# Tuning a nanobody against a bacterial HicB family protein

A tyrosine on one strand of the target, a bacterial HicB family protein, offered its aromatic ring to two loops of a nanobody. The site around it combined hydrophobic side chains on a helix, a strand and a loop with several acidic ones.

Target sequence: MNNVIEIDGHKAVVSLDPDIGLLRGEFLGLNGGADFYGESIDALRKEGATSLAVFLDMCAEKGIAPYREFSGKFNLRLDPKLHEAAVIAARAEDKSLNEWITDVIAEAAER

Starting nanobody: QVQLVESGGGLVQAGGSLRLSCAASGSRFSIMHMGWYRQAPGKQRELVAAIFRSGITKYADSVKGRFTISRGNAKNTVYLQMNSLSVEDTAVYYCAAAVFLAGSGAYSFENFDYWGQGTQVTVSS

Modelled complex:
Amino acid sequence: MNNVIEIDGHKAVVSLDPDIGLLRGEFLGLNGGADFYGESIDALRKEGATSLAVFLDMCAEKGIAPYREFSGKFNLRLDPKLHEAAVIAARAEDKSLNEWITDVIAEAAER
Amino acid sequence: QVQLVESGGGLVQAGGSLRLSCAASGSRFSIMHMGWYRQAPGKQRELVAAIFRSGITKYADSVKGRFTISRGNAKNTVYLQMNSLSVEDTAVYYCAAAVFLAGSGAYSFENFDYWGQGTQVTVSS
């Protein structure tokens, strides 16, 4: 994905923060906030590495697990017509709705 | 832990200047984002100025061009230089610090973990 970078083995989403006028990075999968800011991609990477290191150190000090766990369960609300279309498409492929959606998500995430 | 102690408040005539200082105790000053907030009687606390650990600064629109935030790493101190003061700047001024920022609007008071006791600034006409 074009807006995802990697810092010390950790993925972060990059965006423009219009209120601050800077690039903003947000780590994916951390058990807390460690957002970081920079004027350029190089500055952002440097600040992200610092923010990550501080976050991990403080988690270790406090005995807190630094990473979020994902159960694989979530709620999805769809337009009723889209919901019906997904059920029909799943049946056409001899799949449960969960299996069909899982395959669509996997293809979209480029597994 | 981090303790923040403000100083430099007081009474000043409109058009005058004051310089606030916030001394930070503890070993974490260099990794902290710092800010100044103020609260006037009957109003909510609002951000005045902030400085990232990187040195990047942000100001409230009402103080841009008049106030300057800076930090002296050797003294573990953050400063607020306040020029061209008016009666509308009368408030208790609080120093605040955070190690982490989260979500958009990183300067909201919800991101700051440590707060000083406040110093009164009174601007007379």

All structures and effects here were computed, not measured, with each outcome resting on how a predicted interface was rated. Residues are numbered sequentially along each chain, not by an antibody scheme.

At the start, the binder's Phe52 in CDR2 and its Leu101 and Ala106 in CDR3 all met that tyrosine, Tyr37. Each candidate was made from, and compared with, the baseline, meaning the best design so far.

## 1. R53Y and F100I

In the R53Y/F100I variant, predicted recognition of the target was poorer than in the baseline. The binder's Arg53 had formed a salt bridge with target Glu47, while its Phe100 had lain against the target helix at Val54, Phe55 and Met58. The candidate could not be placed reliably, and neither substitution could be blamed alone.

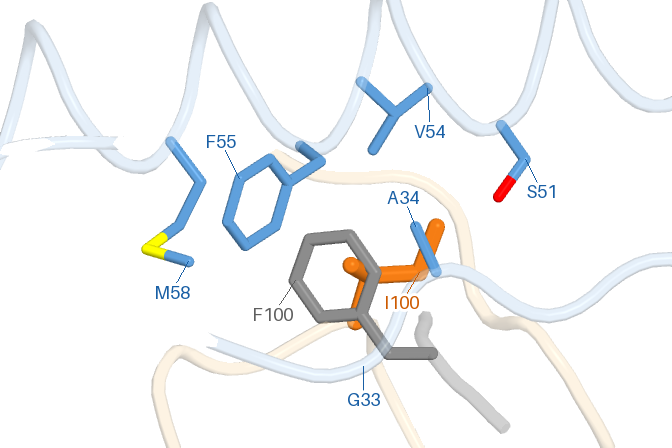
F100I, with the old side chain in gray, the new in orange, and target residues including Val54, Phe55 and Met58 in blue. In every panel, a dashed line is a polar contact in that particular model; only those that persist from model to model count as bonds in the text.

## 2. L101E

The L101E variant was predicted to lose affinity. The binder's Leu101 had rested on target Tyr37 and shared a backbone hydrogen bond with target Asp35. No trustworthy arrangement emerged for glutamate, which plausibly gave up hydrophobic packing while bringing one negative charge near another.

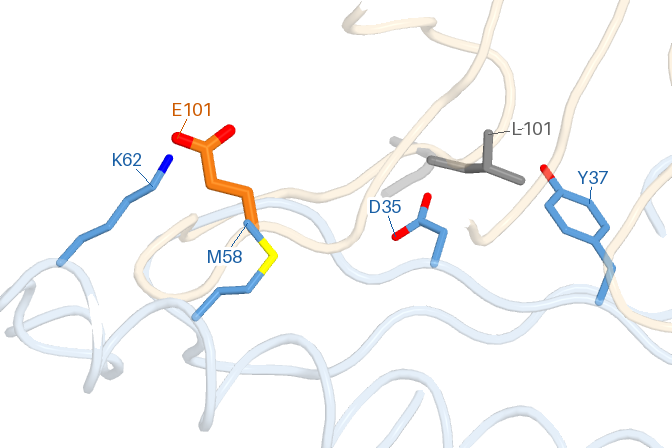
L101E laid onto the baseline pose, near target Asp35 and Tyr37.

## 3. L101S

L101S probably impaired binding, according to the modelling. Serine retains the backbone groups that bonded to target Asp35, but offers little surface to target Tyr37. Although the complex was uncertain, the result suggested that backbone pairing alone was insufficient.

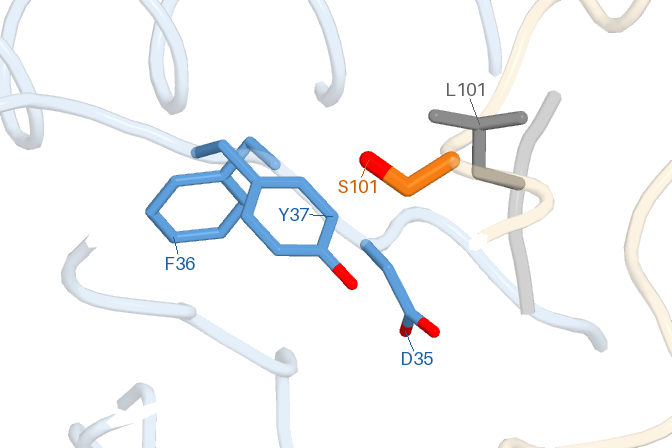
L101S beside target Asp35, Phe36 and Tyr37.

## 4. I31L and A102S

With I31L and A102S, computed recognition improved over the baseline. In CDR1, Leu31 touched target Val54 just as isoleucine had. In CDR3, Ala102 had only grazed target Gly33 and Asp35, whereas Ser102 settled against Gly33, and the neighbouring Gly103 gained a backbone hydrogen bond to target Arg24. The two effects could not be separated, and both substitutions were carried forward.

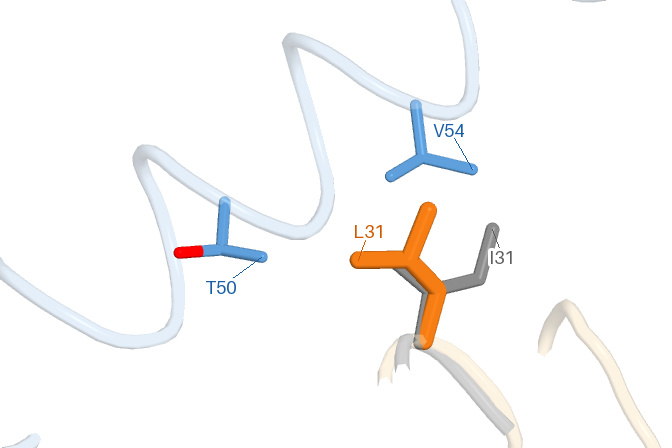
I31L beside target Thr50 and Val54.

## 5. L101N and S104E

The L101N/S104E variant lost a great deal of predicted affinity and had no dependable placement. The binder's Leu101 had contacted target Tyr37 and paired with the backbone of target Ala34 and Asp35, while its Ser104 merely brushed target Arg24. The earlier single substitutions made losing leucine a reasonable suspect, without clearing S104E.

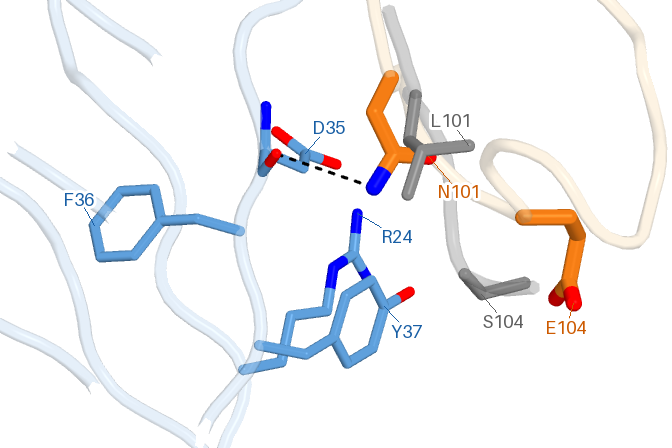
L101N and S104E near target Arg24, Asp35 and Tyr37.

## 6. L101R

L101R was expected to impair binding severely. Arginine could in principle pair with target Asp35, but no reliable complex supported that idea. As with glutamate and serine, a polar side chain seemed a poor replacement for leucine beside target Tyr37.

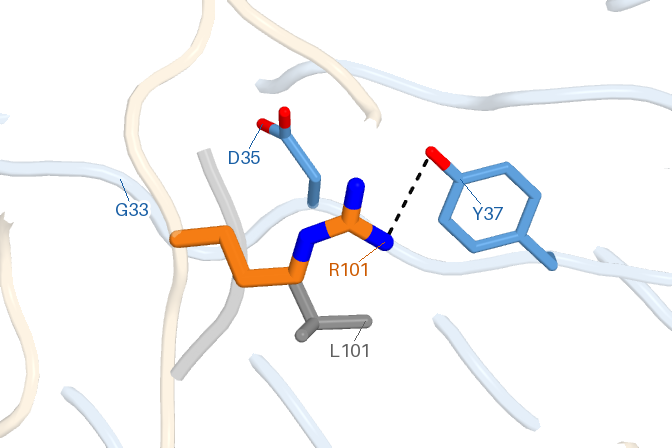
L101R near target Gly33, Asp35 and Tyr37.

## 7. G103Y

In the G103Y variant, modelled recognition was poorer than in the baseline. The backbone of the binder's Gly103 had hydrogen-bonded to target Arg24 and Asp35, and tyrosine's contacts could not be established. Glycine allows close approach and unusual backbone angles, either of which this loop may have needed.

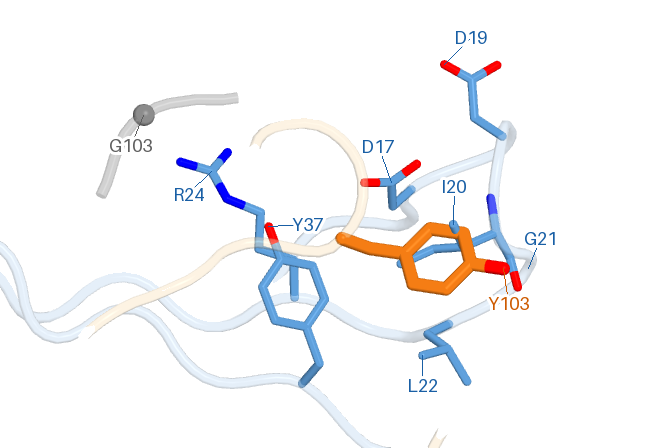
G103Y laid onto the baseline pose, near target Ile20, Arg24 and Tyr37.

## 8. R53N and Y107L

The R53N/Y107L variant suffered a large predicted loss of affinity. Asparagine is shorter than the binder's Arg53 and uncharged, so it could not reproduce the salt bridge to target Glu47. Tyr107 in CDR3 had leaned on target Ile20. With its docking unresolved, this candidate alone could not show which substitution mattered.

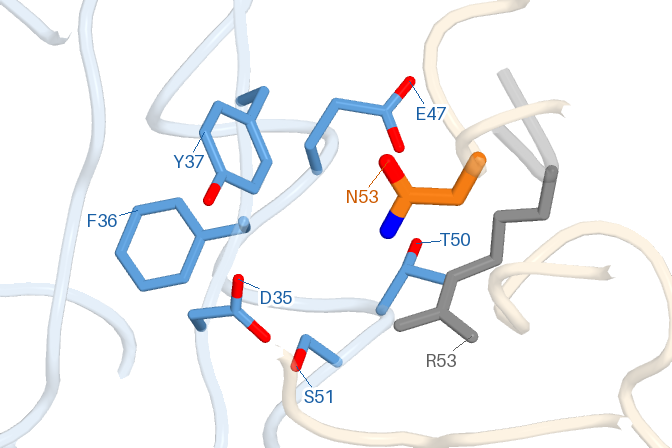
R53N near target Glu47, Thr50 and Ser51.

## 9. Y107L

Y107L alone was predicted to improve binding greatly, and it joined the baseline. The binder's Leu107 kept the contact with target Ile20, although its Leu101 no longer packed against target Tyr37. Leucine's shape may have suited Ile20 better, but the contacts did not explain so large a gain. The result also implicated R53N in the previous candidate's decline.

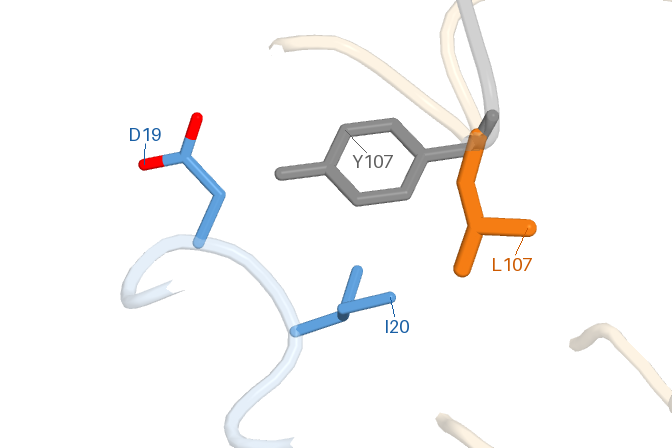
Y107L beside target Asp19 and Ile20.

## 10. G103E

In the G103E variant, computed recognition fell far below the baseline, and the binding geometry was indeterminate. Glutamate might have attracted target Arg24, but the binder's Gly103 had engaged that residue and target Asp35 through its backbone. Together with G103Y, this suggested little tolerance for a sizeable side chain here.

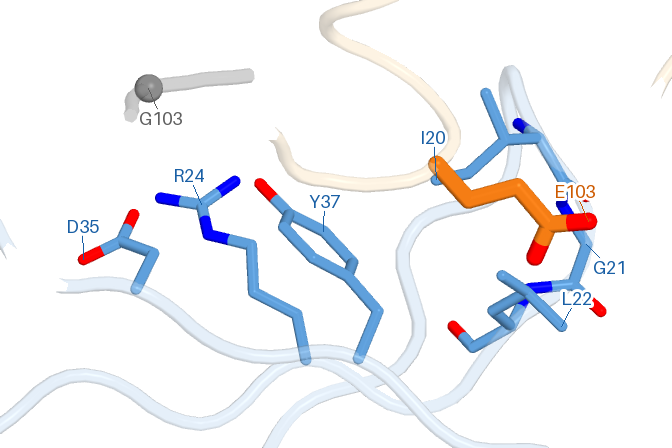
G103E laid onto the baseline pose, near target Arg24, Asp35 and Tyr37.

## 11. L107I

The L107I variant lost predicted affinity. Both isomers touched target Ile20, so the contacts offered no explanation. Isoleucine branches closer to the backbone, which may have made the fit less comfortable.

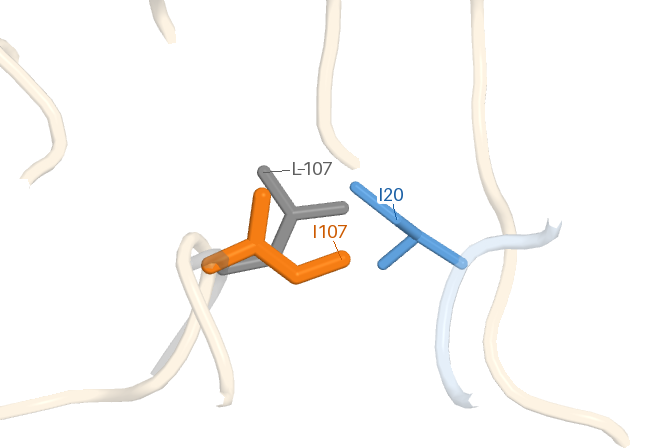
L107I beside target Ile20.

## 12. R28K

R28K probably made little difference to binding as modelled, and it was not kept. In this baseline, Arg28 of CDR1 only skimmed target Met58, whereas Lys28 formed a salt bridge with target Glu61. Such a bridge can add little when water competes for both charges.

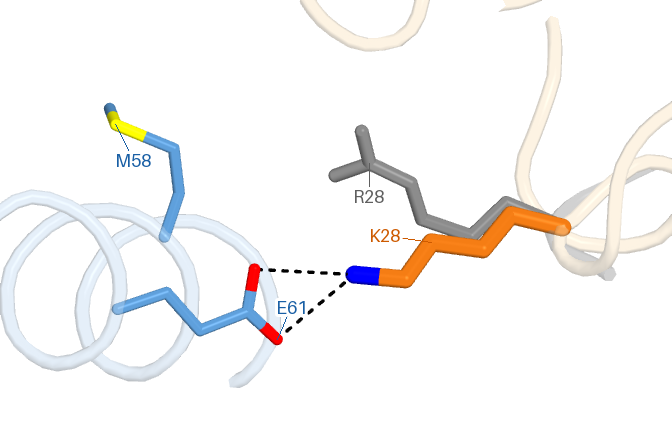
R28K near target Met58 and Glu61.

## 13. F109S

In the F109S variant, predicted recognition improved, making it the new baseline. Neither residue at this CDR3 position touched the target consistently. Elsewhere in the loop, Phe100 gained contact with target Ser51 and Leu101 returned to target Tyr37, while Gly103 lost its hydrogen bond to target Asp35. The benefit was presumably indirect, arising from how the loop settled.

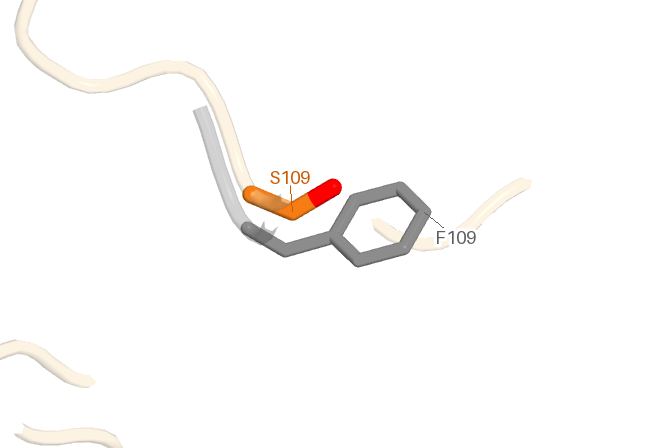
F109S, with no target residue close enough to be drawn.

## 14. L101T and A106K

The L101T/A106K variant was computed to lose affinity sharply, and no convincing complex emerged. The binder's Leu101 and Ala106 had both pressed against target Tyr37, with Leu101 adding a hydrogen bond from its backbone. Making both of these hydrophobic neighbours more polar may have disrupted packing around the ring.

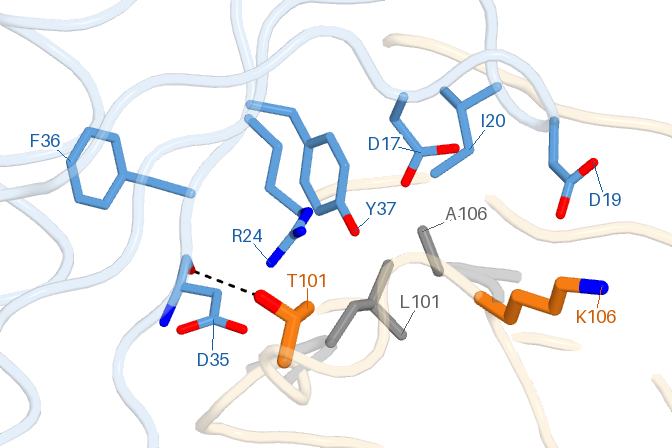
L101T and A106K near target Ile20, Asp35 and Tyr37.

## 15. L107Y

L107Y, a return to tyrosine, was predicted to impair binding greatly. Contact with target Ile20 persisted, and the CDR3 backbone regained hydrogen bonds to target Asp35. However, the binder's Lys58 lost its hold on target Ile20 and Leu22, and its Arg28 lost a salt bridge to target Asp57. The larger ring may have shifted the whole binder.

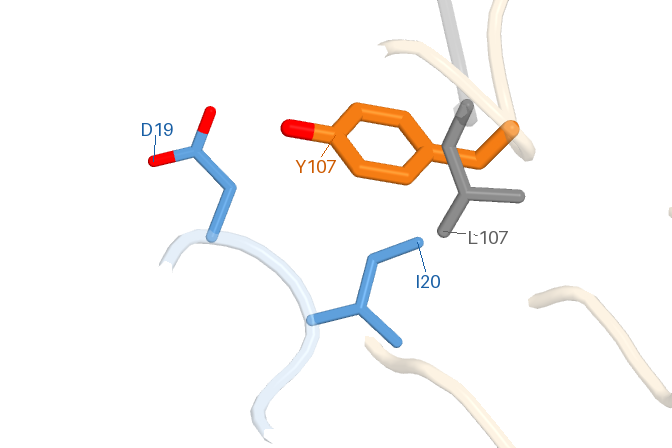
L107Y beside target Asp19 and Ile20.

## 16. S54R and I56L

With S54R and I56L, modelled recognition was far poorer than in the baseline. In CDR2, Ser54 had scarcely reached target Glu47, while Ile56 had rested on target Leu22 and Glu39. Arginine's bulk or leucine's different branching could have disturbed the fit, but the structure was too uncertain to tell.

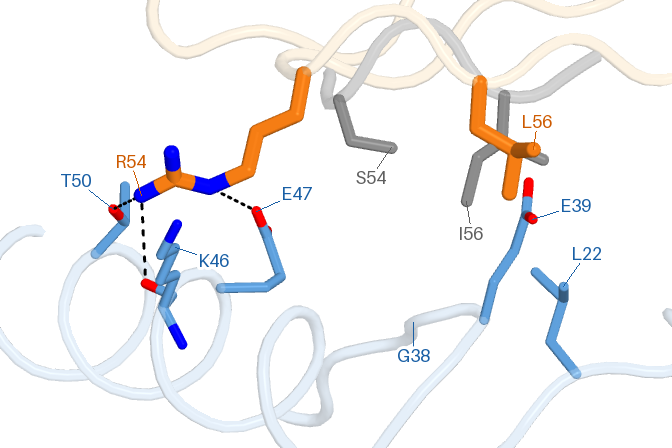
S54R and I56L near target Leu22, Glu39 and Glu47.

## 17. F100Y

The F100Y variant lost much of its predicted affinity. The ring still met target Val54, Phe55 and Met58, but exchanged target Ala34 and Ser51 for Gly33. The binder's Leu101 and Ser102 lost their existing hydrogen bonds, although its Leu101 and Gly103 formed backbone ones to target Asp35. Accommodating a hydroxyl in this largely hydrophobic spot apparently rearranged CDR3.

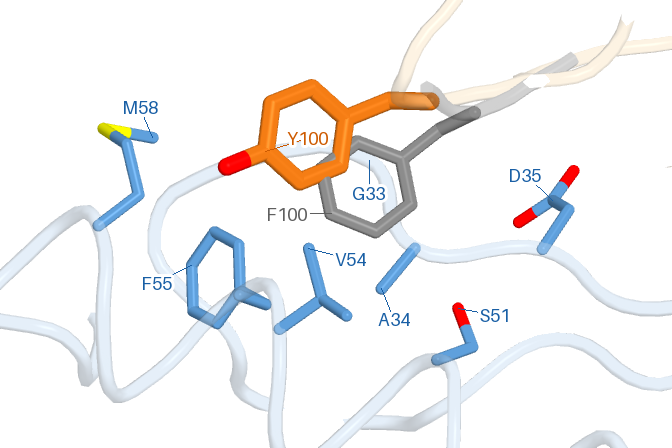
F100Y among target Gly33, Ala34, Ser51, Val54, Phe55 and Met58.

## 18. R28I and F52L

R28I with F52L probably impaired binding, by the computed comparison. The binder's Arg28 had by now formed salt bridges with target Asp57 and Glu61, whereas Ile28 made no lasting contact. Its Phe52 had spanned target Leu22 and Tyr37, while Leu52 met target Ile20 instead, as did binder Lys58. Either the lost charge or the lost ring could have been responsible.

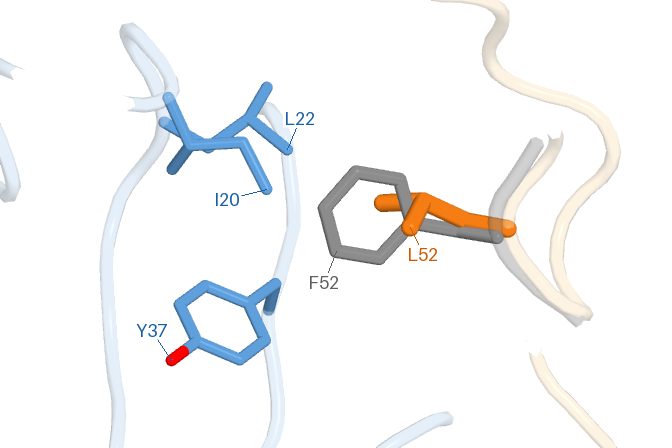
F52L near target Ile20, Leu22 and Tyr37.

## 19. L107F

In the L107F variant, predicted recognition was poorer than in the baseline. Phenylalanine did not maintain leucine's contact with target Ile20. The binder's Lys58 moved from target Ile20 and Leu22 to the backbone of Asp19, and its Arg28 lost target Asp57. As with tyrosine, regained hydrogen bonds to target Asp35 did not compensate, suggesting that the ring itself fitted poorly.

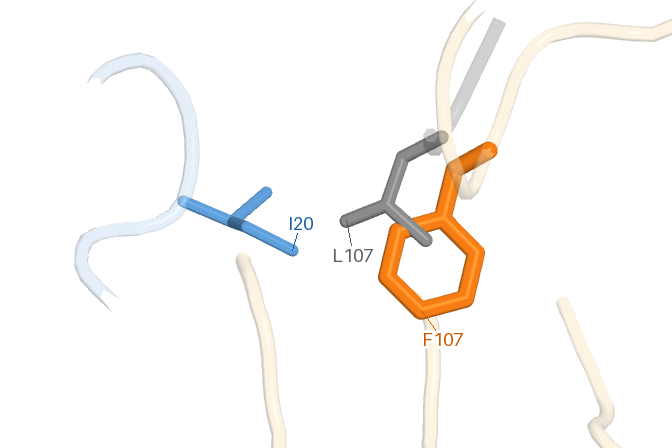
L107F beside target Ile20.

## What the predictions favored

The best design was candidate 13, carrying I31L, A102S, Y107L and F109S. Its interface was confidently modelled, and its predicted binding was far better than that of the starting nanobody.

Final sequence: QVQLVESGGGLVQAGGSLRLSCAASGSRFSLMHMGWYRQAPGKQRELVAAIFRSGITKYADSVKGRFTISRGNAKNTVYLQMNSLSVEDTAVYYCAAAVFLSGSGALSSENFDYWGQGTQVTVSS

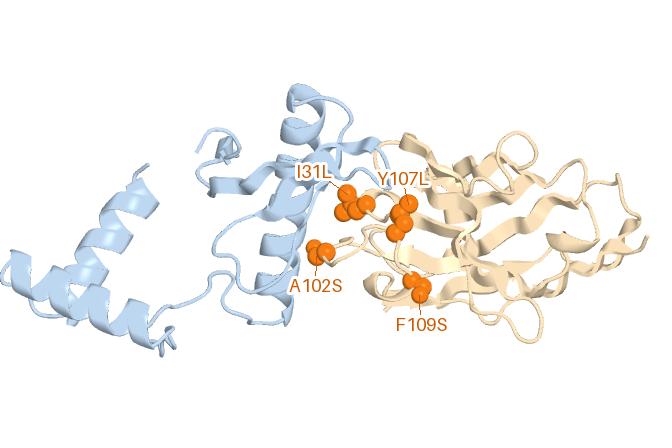
The final complex, with the target in pale blue, the binder in pale orange and the substituted side chains as orange spheres.

The predictions favored closely fitted hydrophobic side chains in the binder's CDR3: phenylalanine at 100 against target Val54, Phe55 and Met58, leucine at 101 against target Tyr37, and leucine at 107 against target Ile20. They also favored glycine at 103, bonding through its backbone to target Arg24, and serine over phenylalanine at the noncontacting position 109.

Other preferences were less certain because they rested mainly on paired substitutions. The binder's Arg28 and Arg53 supplied positive charge to the target's acidic helical residues, and its Ser102 hydrogen-bonded to the backbone of target Ala34 and Asp35. Its Leu31, Phe52, Ile56 and Ala106 extended the hydrophobic packing.

Within the binder, the predictions argued against polar or charged residues at 101, large side chains at 103, a ring hydroxyl at 100, aromatic rings or isoleucine at 107, and probably the loss of arginine at 53.